Designing a nanobody against a bacterial HTH arsR-type domain-containing protein

Target sequence: MKERDFKKLTNLFKALADENRLTMLSYICQCQTKGSRANVGSLASCCDIDFSVVSRHLSKLKSAGVLRAQKEGKEVFYNLEGKEIAKQLRALADFIEKANCC

Starting nanobody, numbered sequentially along the chain: EVQLVESGGGVVQPGGSLRLSCAASGSIFRISNMAWYRQAPGKQRELVALITRGGRINSADSVKGRFTISRVNAKDTVYLQMNSLRPEDTALYYCYMIVIIGIIFYDYWGQGTLVTVSS

The predicted pose of the binder on its target:
């Protein structure tokens, strides 16, 4: 693993280090499993927070590459970049296992 | 099994009022977040208002100041008071319940109640 990989992982962990953002991620995962998509309104229903706070959390997740936004008319829908996130986490896990830190 | 039964829809003139009710079964109402959605012909379903288990309210900008969501936990019922109704409020209104157990969300939809605003 290279220094830029650690910078990417740091940004990912900072974006995920929040209970509401993890809850939103879980909700989006479940929407994608059901073949539905999440917007600001549906995401607001998953958490006990204001719409403006939901929007700020979504912006943080999007900036870190956790979510991708797609505008359709008046609505913005969010999709999880699950393969990319999983790839980064697996790479870290593999690095730790192979390091044999004795 | 959770069932959501909406009532209170109907035909009203512009400027009129309606109160929608949604009665929930299944004993999980107190731990659920509740919402009203609406869908006009040819449009996507949109959130109108939600009320969390803790009582926090979020409403769509298009209905702020006109619609009020409330809940009465003793009756397992959520309400939508709709004032100053406009023709653009014409839609099928759906009750929605969502609950998190652990990290898993369970959601439920009512059948909908029709609101028509026309002269």
């Amino acid at each position: 693993m290279k220094e830029r990989d650690f910078k990417k992982l740091t940004n990912l962990f900072k974006a995920l280090a929040d209970e509401n953002r993890l809850t939103m991620l879980s909700y989006i995962c479940q929407c994608q499993t059901k073949g539905s998509r999440a917007n600001v309104g549906s995401l607001a229903s998953c958490c006990d927070i204001d719409f403006s706070v939901v929007s700020r959390h979504l912006s943080k997740l999007k900036s870190a590459g956790v979510l991708r936004a797609q505008k359709e008319g008046k609505e913005v829908f969010y999709n999880l970049e699950g393969k990319e996130i999983a790839k980064q986490l697996r790479a870290l896990a593999d690095f730790i296992e192979k390091a044999n830190c004795c | 099994e959770v069932q959501l039964v909406e009532s209170g829809g109907g035909v009203v003139q512009p400027g009129g009022s309606l109160r929608l009710s949604c009665a929930a079964s299944g004993s999980i109402f107190r731990i659920s977040n509740m919402a009203w959605y609406r869908q006009a012909p040819g449009k996507q379903r949109e959130l109108v208002a939600l009320i969390t288990r803790g009582g926090r309210i979020n409403s769509a900008d298009s209905v702020k100041g006109r619609f009020t969501i409330s809940r009465v936990n003793a009756k397992d019922t959520v309400y939508l008071q709709m004032n100053s109704l406009r023709p653009e409020d014409t839609a099928l209104y759906y009750c929605y319940m969502i609950v998190i157990i652990g990290i898993i969300f369970y959601d439920y939809w009512g059948q909908g109640t029709l609101v028509t605003v026309s002269s």

All structures and binding outcomes here come from computation, and none has been measured.

1. Q: Is there any binding benefit from I100W in the nanobody's CDR3? A: Yes, a predicted benefit. I100 only grazes the target's T23. The tryptophan lies against target T23, S26, Y27 and C46 and hydrogen-bonds to the C46 backbone, while binder F105 gives up T23 and C46. The larger ring probably bridges two target helices that isoleucine cannot span. This mutant becomes the current lead.

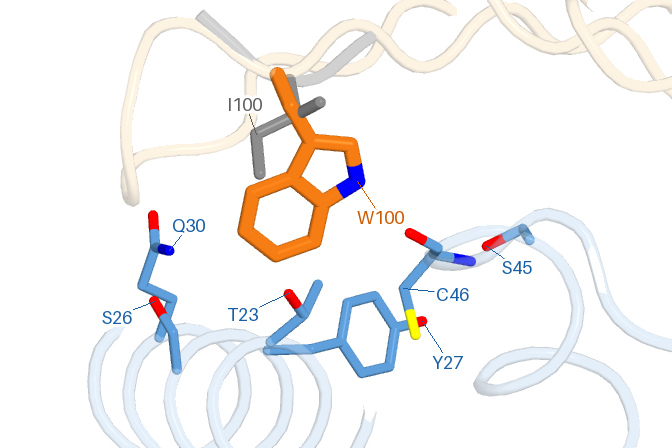
I100W beside target T23, S26, Y27 and C46, with the old side chain gray, the new one orange and target residues blue. Each close-up shows one of several predicted models, with close polar atoms joined by dashes; the description keeps to bonds found in a majority of the models.

2. Q: What is the effect of Y96D with I98L, both in CDR3? A: Negative, and strongly so in the prediction. In the current lead, Y96 brushes target S45 and I98 rests on target Y27 and S45. The mutant cannot be placed reliably on the target, so there are no new contacts to interpret, and neither substitution can be blamed alone. Both are dropped.

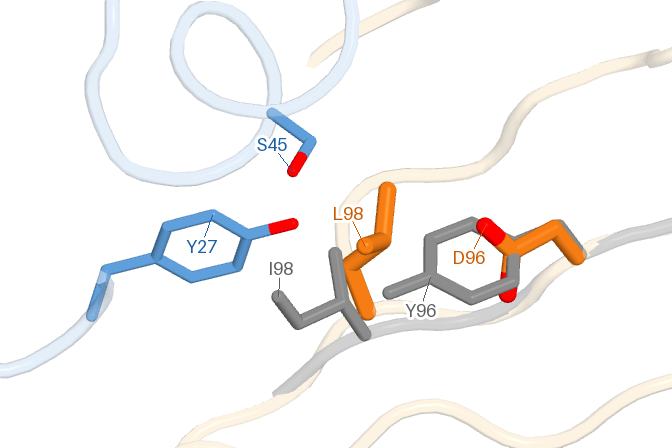
Y96D and I98L laid onto the earlier design's pose, with target Y27 and S45.

3. Q: Should I expect T52M in CDR2 with I104W in CDR3 to boost binding? A: Yes, a boost is predicted. T52 touches and hydrogen-bonds to target D48; methionine gives up that bond but lies along both C47 and D48. W104 contacts target Q30 as isoleucine did, and binder W100 loses target S26. Broader nonpolar contact with the target loop may help, though the two substitutions share the credit. Both enter the current lead.

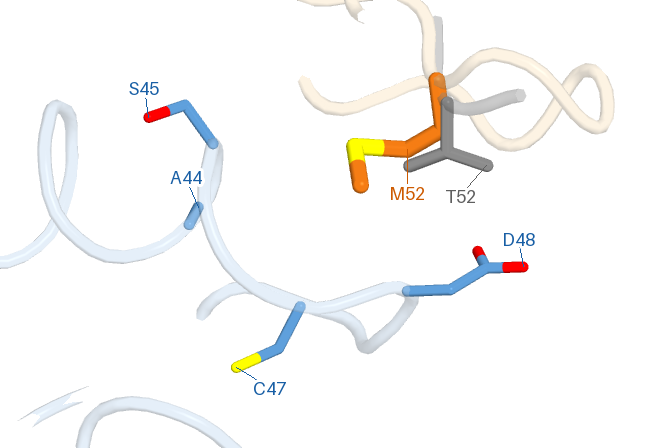
T52M near target A44, S45, C47 and D48.

4. Q: Does binding benefit from N33S in CDR1 with M52K in CDR2? A: No, the pair is a large predicted liability. N33 hydrogen-bonds to the backbone of target S45, a residue the shorter serine hardly reaches. K52 bonds to the backbone of target A44, C47 and I49 and still touches C47, but no longer D48. Binder R56 also loses its salt bridge to target D50. The new bonds apparently fail to cover these losses, and the current lead stays.

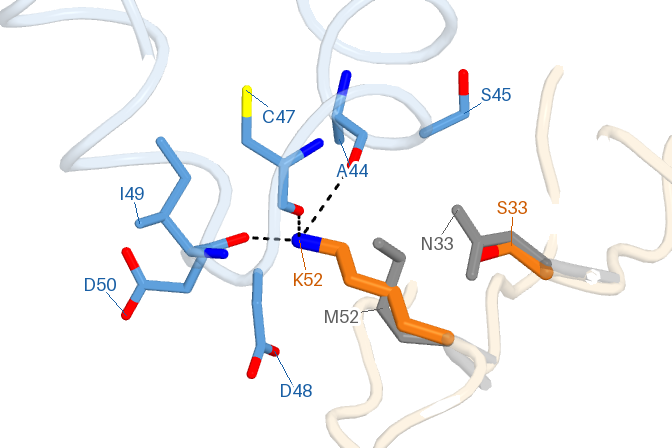
N33S and M52K with target A44, S45 and C47 through D50.

5. Q: What does L50Q in CDR2 do to binding? A: Negative, by a wide predicted margin. Glutamine sits against target A44 and S45 just as leucine does. Elsewhere, binder W100 gains contact with target S26 and a bond to the C46 backbone, while binder M52 loses target C47 and binder N58 loses target D50. One plausible cost is burying a polar amide with no hydrogen-bond partner on the target. L50 is kept.

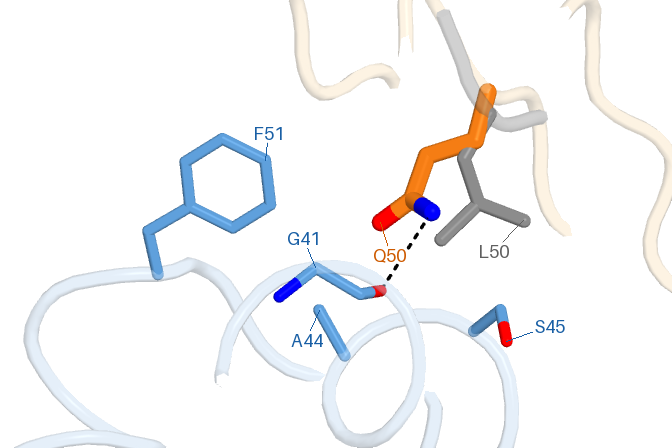
L50Q among target G41, A44, S45 and F51.

6. Q: Should I expect I98W in CDR3 to strengthen binding? A: No, expect a steep decline. I98 touches target S45 in the current lead, and with tryptophan there the prediction finds no dependable binding position. The ring may be too bulky for the space, although no modelled contacts can confirm this. I98 stays.

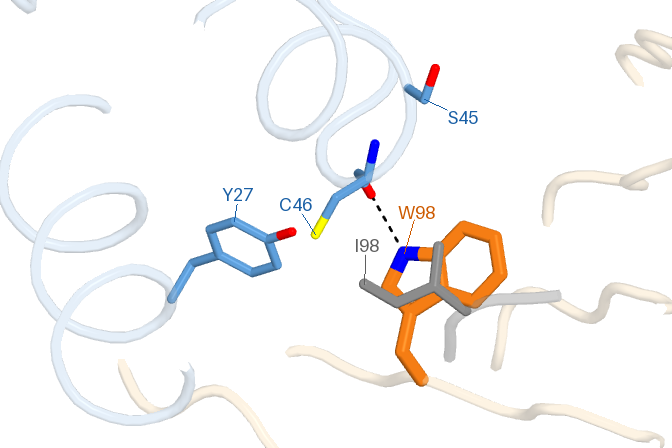
I98W with target Y27, S45 and C46.

7. Q: Is there any benefit from L50A with G54S, both in CDR2? A: Yes, a large predicted benefit. Alanine keeps leucine's contact with target S45 but loses A44. Serine hydrogen-bonds to target D48, where glycine had no lasting contact. The binder's framework residue Y37 now touches and bonds to target S45, and binder N33 moves its backbone bond from target S45 to C46. Binder R56 loses its bond to the target's D48 backbone, and N58 loses target D50. A smaller residue 50 may let the target helix settle closer, but its share cannot be separated from that of S54. Both join the current lead.

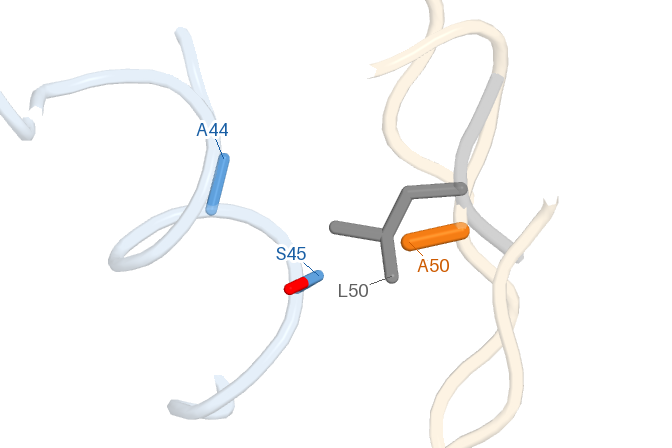
L50A next to target A44 and S45.

8. Q: What is the effect of F105E in CDR3? A: Negative, with a large predicted drop. F105 covers Y27, Q30, C31 and K34 along one target helix, and its backbone bonds to Q30. The glutamate mutant has no trustworthy bound arrangement. Although a lysine is nearby, this patch seems to need a ring more than a negative charge. F105 is retained.

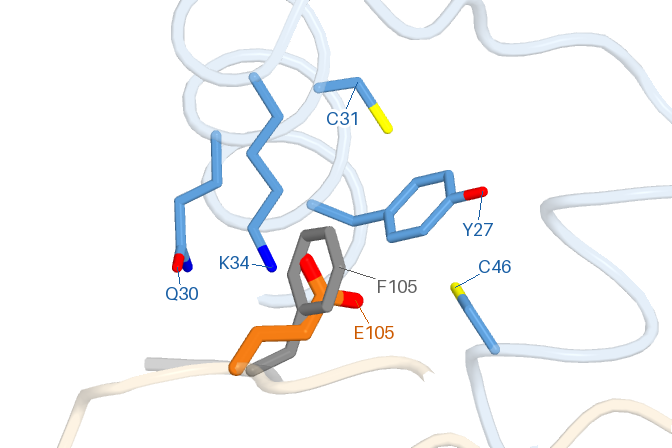
F105E laid onto the earlier design's pose, with target Y27, Q30, C31, K34 and C46.

9. Q: Should I expect M52S in CDR2 with W104I in CDR3 to improve binding? A: No, expect a decline. M52 spans target S45, C47 and D48, whereas serine reaches only D48, with a hydrogen bond. Either residue at 104 touches target Q30. Binder R56 and N58 recover contacts with the target loop, but N58 loses its bond to target A44, and binder Y37 and F105 lose packing. This resembles trial 3 in reverse, again without separating the positions. The current lead is unchanged.

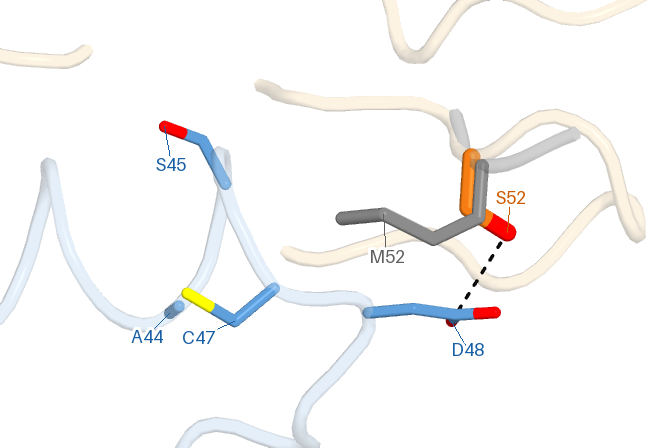
M52S near target A44, S45, C47 and D48.

10. Q: Does I103G in CDR3 bring any binding benefit? A: None; it is a predicted liability. The I103 backbone hydrogen-bonds to target S26 and Q30, and glycine keeps only the Q30 bond. Binder N33 gains a bond to the target's S45 backbone, but W100 loses target S26, Y27 and its bond to C46. Glycine probably loosens the loop that holds W100 in place. I103 stays.

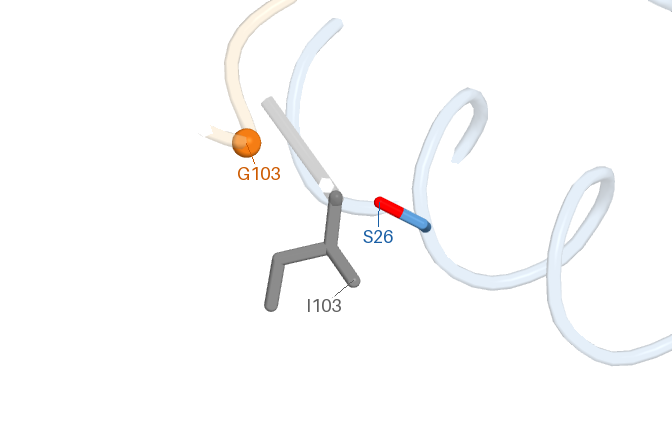
I103G beside target S26.

11. Q: How do Y96V and F105Q in CDR3 affect binding? A: Negatively, according to the prediction. Valine loses the faint contact of Y96 with target S45. Q105 keeps target Y27 and the backbone bond to Q30 and adds hydrogen bonds to K34, but gives up the ring's packing against Q30, C31 and K34. Binder I98 shifts from target Y27 to S45, and R56 loses packing against target D48. Losing the ring is a plausible cause, though V96 may contribute. Neither is kept.

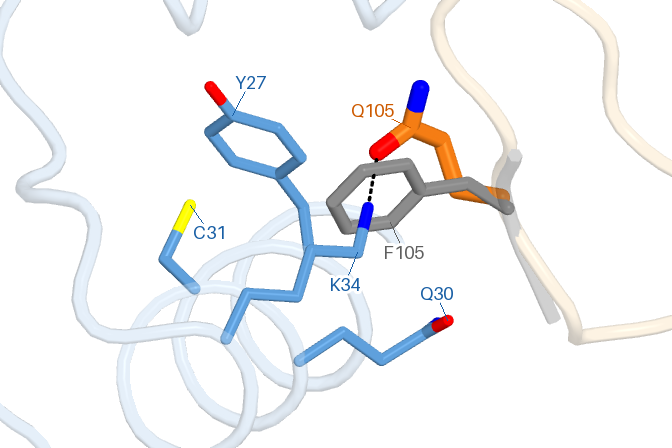
F105Q with target Y27, Q30, C31 and K34.

12. Q: Should I expect Y96Q in CDR3 to boost binding? A: No, expect little or no change. Glutamine turns a glancing contact with target S45 into a hydrogen bond, while binder I98 loses target Y27 and W100 loses target S26. The gain and losses may roughly cancel, and the current lead keeps Y96.

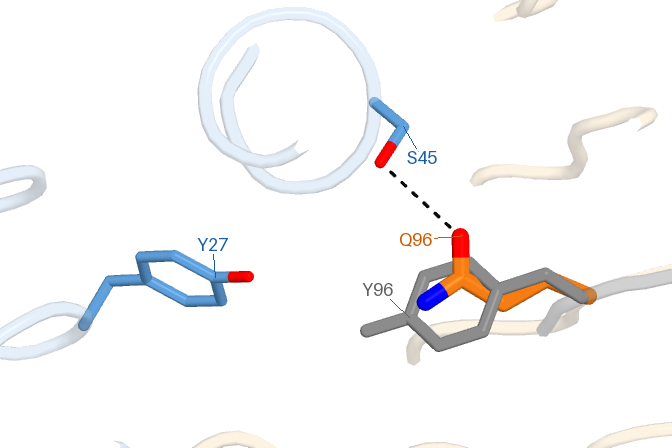
Y96Q near target Y27 and S45.

13. Q: Is there any binding benefit from S54D in CDR2? A: No, it is predicted to be a liability. S54 hydrogen-bonds to target D48, but aspartate makes no persistent contact. Binder R56 also loses its packing against target D48 and its salt bridge to D50. Repulsion from this acidic loop is the likely explanation. S54 remains.

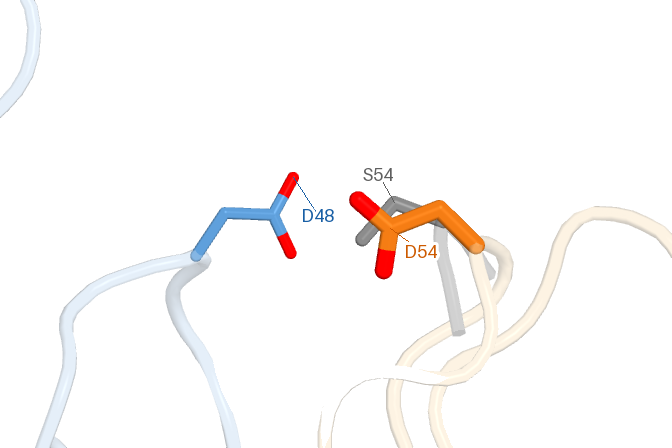
S54D beside target D48.

14. Q: What is the effect of F105Y in CDR3? A: Neutral, as modelled. Tyrosine preserves the contacts with target Y27, Q30 and K34, including the backbone bond to Q30. It loses C31 and adds a backbone bond to K34. The aromatic ring appears to do the main work, with or without a hydroxyl. The current lead keeps F105.

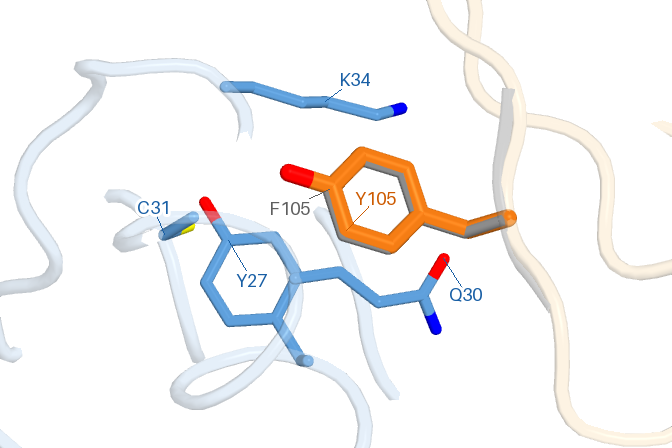
F105Y with target Y27, Q30, C31 and K34.

15. Q: Should I expect M52K alone, in CDR2, to boost binding? A: No, a decline is predicted. Like methionine, lysine touches target S45 and D48, but it trades packing against C47 for bonds to the A44 and C47 backbone. It forms no salt bridge to D48, so shielding its charge from water may cost more than those bonds return. M52 stays.

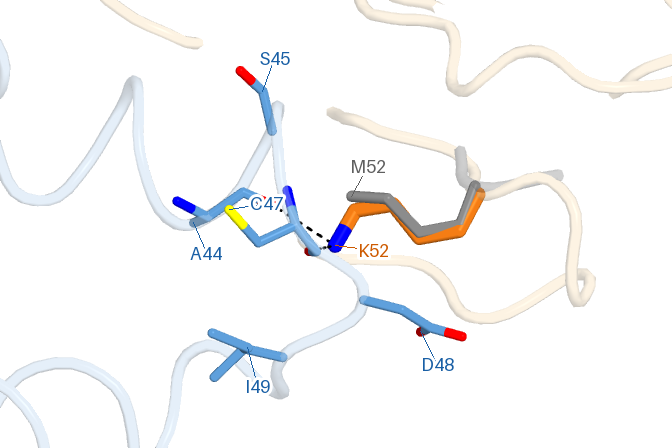
M52K among target A44, S45, C47, D48 and I49.

16. Q: Does binding benefit from F105G with Y106W in CDR3? A: No, they are a predicted liability. G105 keeps the backbone bond to target Q30 but loses all the ring's contacts. Y106 skims target K34, and tryptophan has no stable contact at all. Binder I103 loses its bond to target Q30, while framework L47 gains target S45. A ring at 106 apparently does not replace one at 105, and both substitutions are dropped.

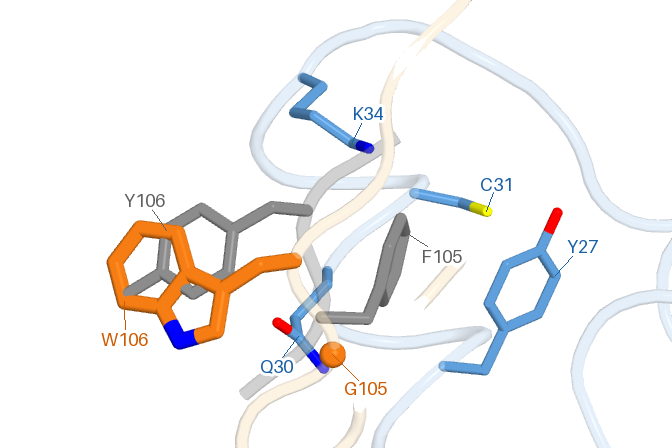
F105G and Y106W with target Y27, Q30, C31 and K34.

17. Q: What do N58R in CDR2 and I103L in CDR3 do to binding? A: Negative, with a large predicted loss. N58 hydrogen-bonds to the backbone of target A44, I49 and F51; arginine still touches A44 and F51 but makes none of those bonds. L103 preserves the backbone bonds to target S26 and Q30. Binder L47 loses target F51, and R56 loses its salt bridge to target D50. The contacts point toward N58R, though it is not tested alone. The current lead stands.

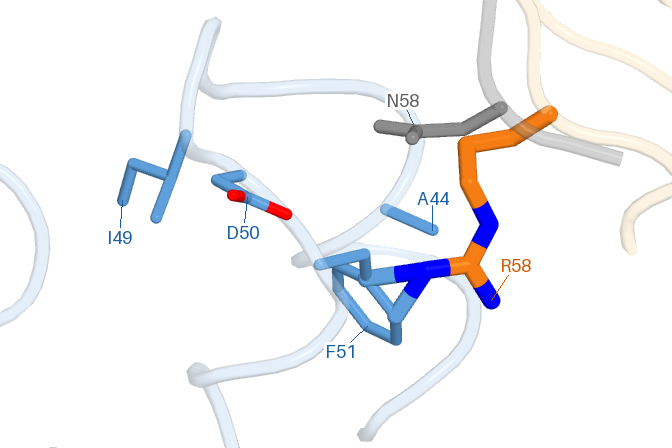
N58R near target A44, I49, D50 and F51.

18. Q: Should I expect I98Y with F105L in CDR3 to improve binding? A: No, expect a sharp decline. In the current lead, I98 fits against target Y27 and C46, and F105 covers target Y27, Q30, C31 and K34. The mutant yields no credible placement. Crowding at 98, the missing ring at 105, or both could be responsible, and neither substitution is kept.

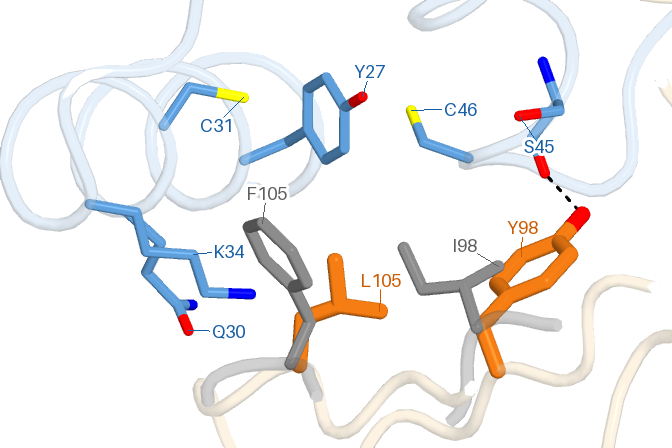
I98Y and F105L with target Y27, Q30, C31, K34, S45 and C46.

The best design overall is the mutant from trial 7, carrying L50A, T52M, G54S, I100W and I104W. It is predicted to bind far better than the starting nanobody, with a confidently modelled interface.

Final sequence: EVQLVESGGGVVQPGGSLRLSCAASGSIFRISNMAWYRQAPGKQRELVAAIMRSGRINSADSVKGRFTISRVNAKDTVYLQMNSLRPEDTALYYCYMIVWIGIWFYDYWGQGTLVTVSS

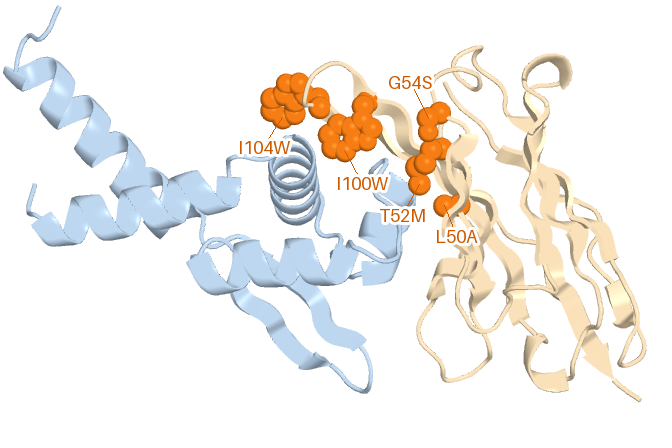
The whole final complex, with the target pale blue, the binder pale orange and side chains that differ from the start as orange spheres.

Along the target helix from T23 to K34, the predictions favor aromatic cover from CDR3: tryptophan at binder position 100 and phenylalanine or tyrosine at 105. They favor keeping isoleucine at 98 and at 103, whose backbone bonds to the helix. Binder W104 touches target Q30, though its own contribution is unresolved, and binder D107 pairs with target K34.

Across target G41 to F51, the predictions favor a small alanine at binder position 50 together with a hydrogen-bonding serine at 54, and an uncharged methionine at 52. Binder N33 and N58 bond to the target backbone, Y37 bonds to target S45, L47 covers target G41 and F51, and R56 forms salt bridges with target D48 and D50.

The predictions disfavor glutamine at binder position 50, lysine at 52, negative charge at 54 or 105, tryptophan at 98 and glycine at 103. On this target, a new hydrogen bond is often not enough to improve predicted binding when it comes at the expense of packing.